Side-chain replacements in a nanobody directed at an XRE family regulator

The target is an XRE family transcriptional regulator from Comamonas terrigena, or possibly one domain of it. The binder is a nanobody, numbered sequentially rather than by an antibody scheme.

Target sequence: MAAVPKVKPNPEVVLSKATLNAAMQLGLNNAELAKVLGISEPSISRIASGSRHIDPHSREGQTALILVRIFRALDLLVGGDSSARNAWMTSHNKVIASVPKAAIQTVPGLVHTIDYLDGMKGAA

Starting nanobody: EVQLQASGGGLVQPGGSLRLSCAASGISVSRLIVSWYRQAPGKQREVVATIFNNGRTFYQDSVEGRFTISRDMAKNTVYLQMNSLKPEDTAVYFCNALIMSDVDVEYWGQGTQVTVSS

In silico complex, binder last:
Amino acid sequence: MAAVPKVKPNPEVVLSKATLNAAMQLGLNNAELAKVLGISEPSISRIASGSRHIDPHSREGQTALILVRIFRALDLLVGGDSSARNAWMTSHNKVIASVPKAAIQTVPGLVHTIDYLDGMKGAA
Amino acid sequence: EVQLQASGGGLVQPGGSLRLSCAASGISVSRLIVSWYRQAPGKQREVVATIFNNGRTFYQDSVEGRFTISRDMAKNTVYLQMNSLKPEDTAVYFCNALIMSDVDVEYWGQGTQVTVSS
């Protein structure tokens, strides 16, 4: 019986990949993701190539965690339906008072969006 | 259980080519973010290429245009085609997978040695 060597997950690497996945699944381009995280587009490119990672303890890391939570909450609500997810992200939402894709590009809108989605899970 | 098996390494001359394989079992590769990493002696492990579950790919600047990451759903395998190999590509290569569903679960394959030398 051979024990499998375990390399502990690197939180920065995992967060970086999860953030890129969330952005892609939510339909964000690099410019939009840069606005969400409050960093430059060249920084997004370096994160995508793996030459830079998102520190979970940084301001952009805290924002990235919220974005990942938004994706996971929305994906749960739509049952993994990418068409429904895209429609939700691009349609005007009365409670958010905006299009969610645009709303999340500011800190107040990002927080409002995750709060809305968390409330929807409780109402379901 | 999810397992990754990396293979395809070897010794090659500069300018040569190799194809690395990462065979997955226990889960469809369509549900994974799969990355190839490399680690040269005395250096930190670094990512060279990633393919996301939607098929989009990303590359480290130093390998872009020379390396291609791809997948074959029928064989449940991710490939790294490495062309125009250089001595600085010499490293142990590892495949890595992250499941995209619920928890941050990371899996590593065993390393395969790539040596580029004249």

The site centres on a helical face of the target bearing Val14, Lys17, Leu20, Asn21, Met24 and Gln25. Binder Ser35, Tyr37 and Asn96 hydrogen-bond to Lys17, while Ile33 and Leu98 pack against it, and Phe52, Arg56 and Phe58 of CDR2 gather around Met24. All structures and binding effects here are model predictions, and experiments might show otherwise.

(1) With F58P/L98F/D104G, the binder is predicted to bind far less readily than the starting design, which remains the current lead. No reliable pose emerges. Binder Phe58 originally covers target Met24 and Ala48, and Leu98 lies against Val14 and Lys17. Proline may leave the first patch exposed and phenylalanine crowd the second, while glycine probably loosens CDR3.

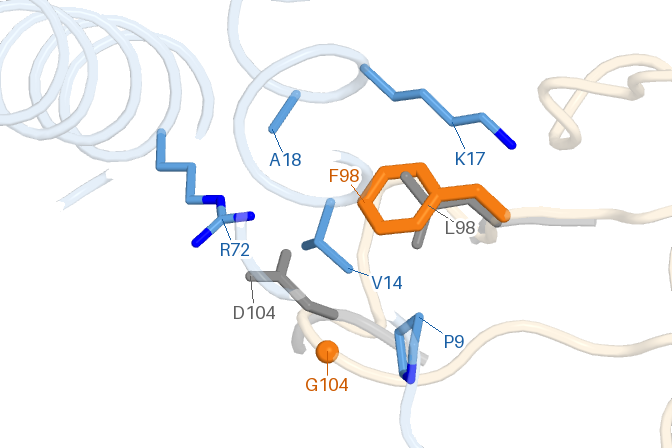
L98F and D104G near target Val14, Lys17 and Arg72, with old side chains gray, new ones orange and target residues blue. In every panel, a dashed line is a polar contact in that particular model; some don't hold up in repeat predictions, and the text doesn't count them.

(2) The predicted affinity conferred by N54I/F58W/L98E trails that of the current lead by far, and the binder's placement is uncertain. Binder Asn54 only grazes target Met24 in the lead, so the other replacements are likelier causes. Tryptophan may be too bulky beside Ala48, and glutamate, although complementary to Lys17, brings charge against nonpolar Val14.

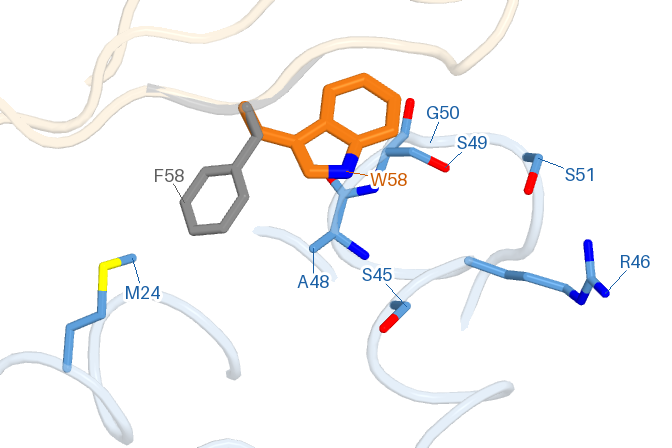
F58W laid onto the earlier pose, near target Met24 and Ala48.

(3) Modelled affinity after I33L/F52I/M100T stands far below that of the current lead, without a dependable pose. Binder Phe52 spans target Leu20, Asn21 and Met24, a breadth isoleucine probably cannot match. Leucine also reshapes the surface Ile33 presents to Lys17 and Asn21, while threonine shortens a side chain that only brushes Asn21.

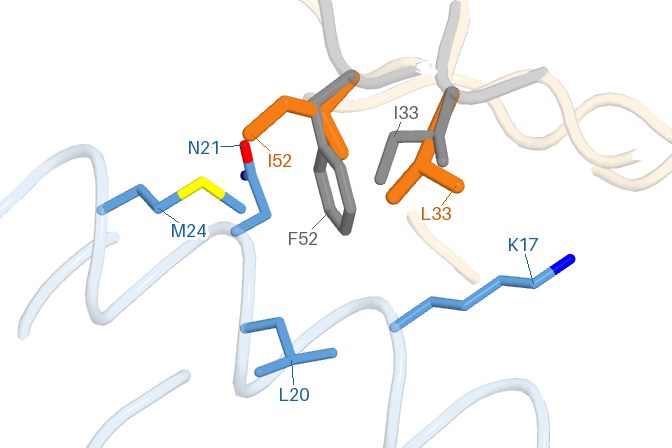
F52I and I33L laid onto the earlier pose, near target Lys17, Leu20, Asn21 and Met24.

(4) Carrying R31K/M100L/D104P, the binder is expected to bind far more readily, and it becomes the current lead. Binder Leu100 packs against target Ala18 and Asn21, where methionine hardly made contact. Pro104 rests on Val14, which aspartate only skimmed, and position 31 stays clear of the target. Compact nonpolar side chains plausibly suit this surface, and proline may steady CDR3, but their contributions cannot be separated. The pose also shifts: binder Phe52 reaches Lys17 and Glu106 reaches Pro9, while Ile33 leaves Asn21 and Asn53 loses its hydrogen bond to Gln25.

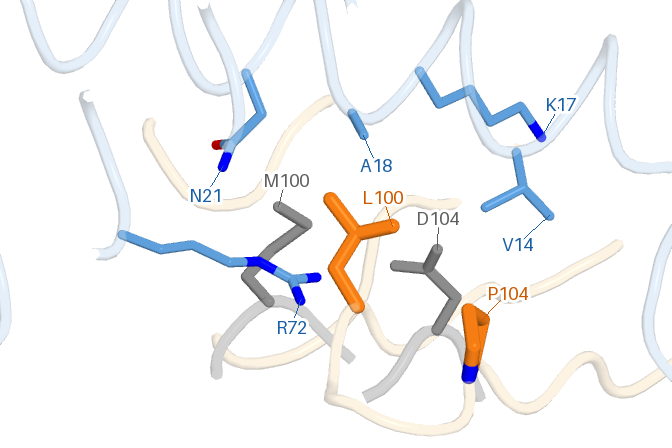
M100L and D104P near target Val14, Ala18 and Asn21.

(5) The computed affinity conferred by F58L/S101I/P104R falls far short of the current lead's, and no convincing complex forms. Leucine offers target Met24 and Ala48 less surface than the ring did, and arginine puts a flexible, charged chain against Val14. Binder Ser101 bonds to target Arg72 through its backbone, which isoleucine retains but might displace.

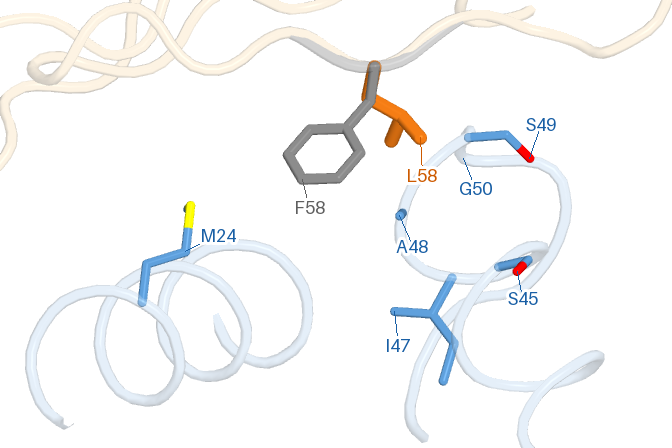
F58L laid onto the earlier pose, near target Met24 and Ala48.

(6) Predicted affinity after I33E/F58V/Y59H lies far below that of the current lead, with the pose unresolved. Glutamate might pair with target Lys17, but probably sacrifices the nonpolar packing of binder Ile33. Valine is likely too short to bridge Met24 and Ala48. Binder Tyr59 has only marginal contact with Ser49 to lose.

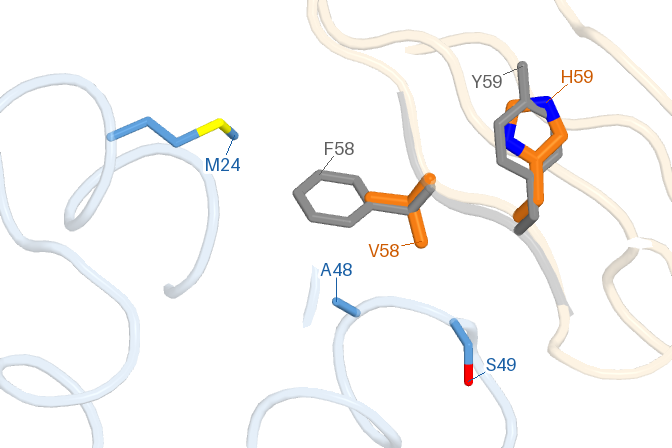
F58V and Y59H laid onto the earlier pose, near target Met24, Ala48 and Ser49.

(7) With N53S/R56G/F58R, the binder is predicted to engage the target far less readily. Binder Arg58 keeps target Met24 but loses Ala48, Gly56 scarcely reaches Met24, and Phe52 parts from Lys17. Ser53 gains a hydrogen bond to Gln25, and new packing appears at Asn21, Gln25 and Ser49, but these apparently cannot offset the thinner cover around Met24.

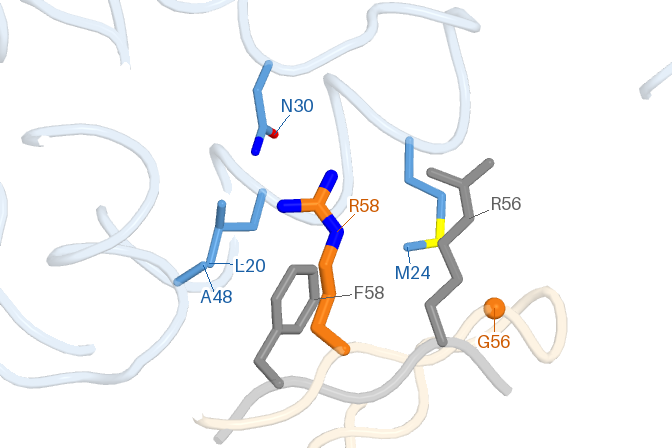
F58R and R56G near target Leu20, Met24 and Ala48.

(8) The modelled affinity conferred by N53S/T57A/I99L exceeds that of the current lead, and all three replacements are carried forward. Binder Ser53 hydrogen-bonds to target Asn21, which asparagine only approached, so the short hydroxyl may fit this polar edge better. Positions 57 and 99 make no lasting contact before or after, though they could act indirectly. Serine's success in this company suggests that the previous round's loss arose at positions 56 or 58.

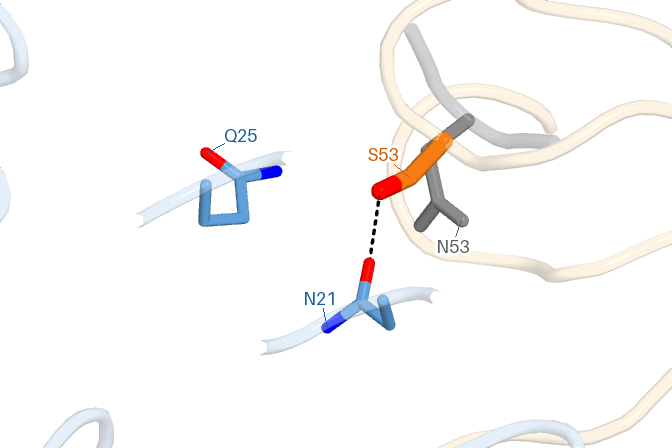
N53S near target Asn21 and Gln25.

(9) Expected affinity after S35L/R56K/L98Q stands far below that of the current lead, and no trustworthy pose is found. Leucine cannot supply the hydrogen bond from binder Ser35 to target Lys17, and glutamine makes the packing against Val14 and Lys17 more polar. Lysine preserves the charge of Arg56 but may cover Met24 less well.

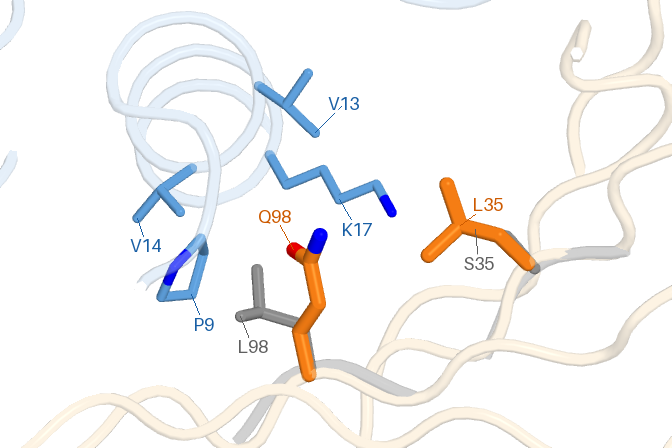
L98Q and S35L laid onto the earlier pose, near target Val14 and Lys17.

(10) Bearing F52P/L98K/S101I, the binder is computed to bind far less readily and has no settled placement. Proline removes the ring lying across target Lys17, Leu20, Asn21 and Met24. Binder Lys98 would set a positive charge beside Lys17, and isoleucine may again disturb the backbone bond to Arg72.

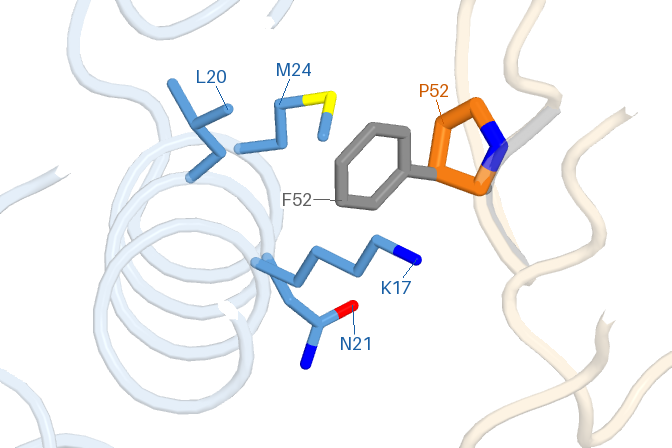
F52P laid onto the earlier pose, near target Lys17, Leu20, Asn21 and Met24.

(11) The predicted affinity conferred by I33L/N54S/N96G trails the current lead's by a wide margin, again without a credible pose. Leucine alters the packing of binder position 33 on target Lys17, while glycine removes the Asn96 hydrogen bond to that lysine and may loosen the base of CDR3. Asn54 is peripheral, lightly touching Met24 and Gln25.

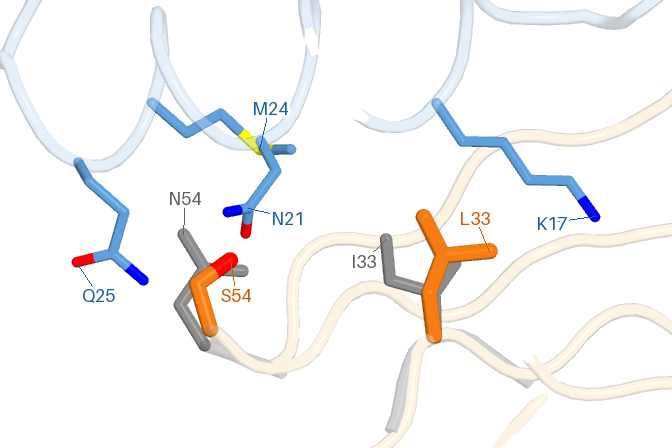
I33L and N54S laid onto the earlier pose, near target Lys17, Met24 and Gln25.

(12) Modelled affinity after L32Y/V34M/V103D stands above that of the current lead, which this variant succeeds. Local contacts explain little: binder positions 32 and 34 remain off the interface, and Asp103 only just meets target Lys8, albeit with a complementary charge. Elsewhere, binder Glu1 packs on target Ala3, and Val2 gains packing and a backbone hydrogen bond with Val4. This hold on the target's N-terminal segment may outweigh the loss of Leu98 packing on Val14 and of the Asn96 bond to Lys17, which thus appears dispensable here.

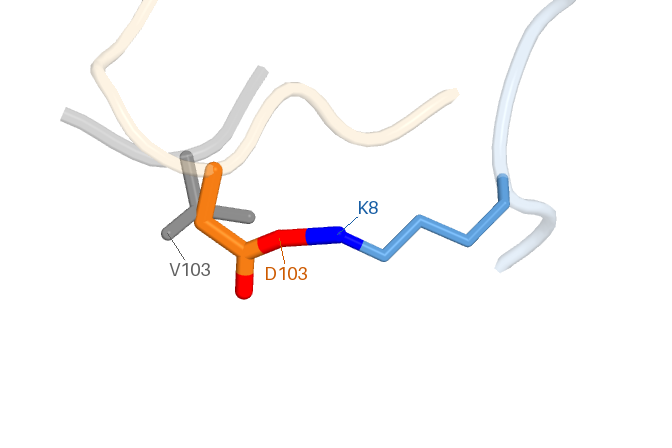
V103D near target Lys8.

(13) With F58R/L100T/D102N, the binder is expected to bind far less readily. Arginine again keeps target Met24 without Ala48, and binder Val47 leaves Gly50. Neutral Asn102 forfeits the salt bridge that Asp102 makes with target Arg72. Thr100 retains Ala18 and trades Asn21 for Val14 and a backbone bond to Arg72, apparently too little compensation.

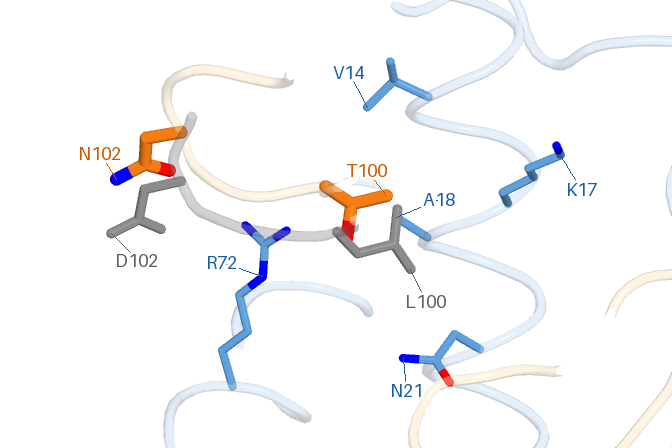
L100T and D102N near target Val14, Ala18, Asn21 and Arg72.

(14) The computed affinity conferred by L100I/D103Y/E106D falls far behind that of the current lead. Binder Ile100 holds target Ala18 but not Asn21, and Tyr103 drifts from Lys8. The shorter Asp106 keeps Pro9 but loses both packing and backbone pairing with Val7. Binder Val2 and Gln3 also release target Val4 and Met1. Although Leu98 regains Val14, the weakened hold on the N-terminal segment plausibly contributes to the decline.

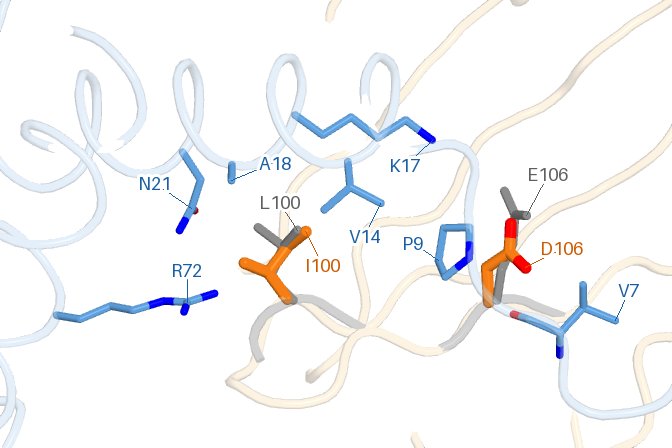
L100I and E106D near target Val7, Pro9, Ala18 and Asn21.

(15) Predicted affinity after T50V/S53T/L98K stands far below that of the current lead, with no reliable pose. Binder Thr50 only grazes target Lys17, and Ser53 no longer holds a steady contact. Leu98, however, packs against Pro9 and Lys17, where lysine would probably be repelled.

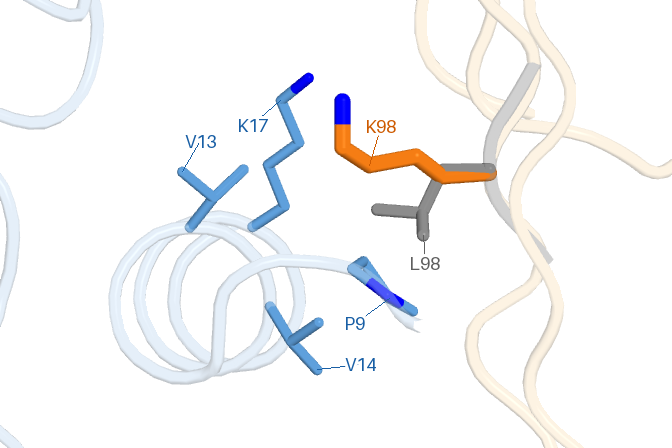
L98K laid onto the earlier pose, near target Pro9 and Lys17.

The best design overall comes from round 12 and combines R31K/M100L/D104P, N53S/T57A/I99L and L32Y/V34M/V103D. Its interface is modelled with confidence, and its predicted binding is far better than that of the start.

Final nanobody: EVQLQASGGGLVQPGGSLRLSCAASGISVSKYIMSWYRQAPGKQREVVATIFSNGRAFYQDSVEGRFTISRDMAKNTVYLQMNSLKPEDTAVYFCNALLLSDDPVEYWGQGTQVTVSS

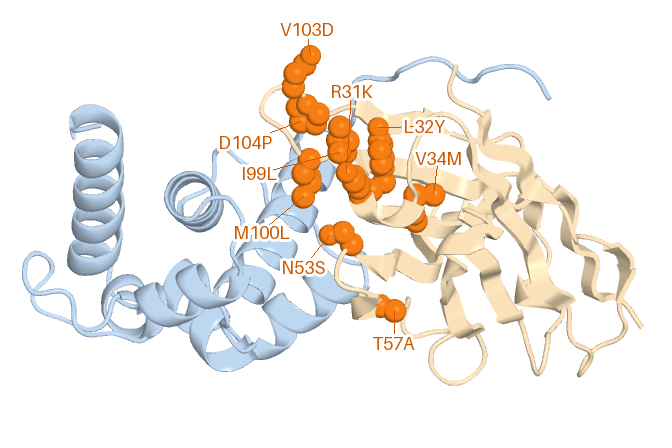
The final complex, with the target pale blue, the binder pale orange and side chains that differ from the start as orange spheres.

The predictions favor a binder that surrounds target Lys17 with hydrogen-bonding groups at positions 35 and 37 and aliphatic side chains at 33 and 98. Around Met24, they favor phenylalanine at binder positions 52 and 58, supported by Arg56. In CDR3, they favor Leu100 against target Ala18 and Asn21, Pro104 against Pro9 and Val14, and an acidic residue at 102 facing Arg72. The target's N-terminal segment offers further packing and backbone bonds, supplied by the binder's first residues and by Val105, Glu106 and Tyr107. The changes to avoid appear to be charge or polarity at 98, loss or resizing of either phenylalanine, and shortening of Glu106, although each was tested only alongside other replacements.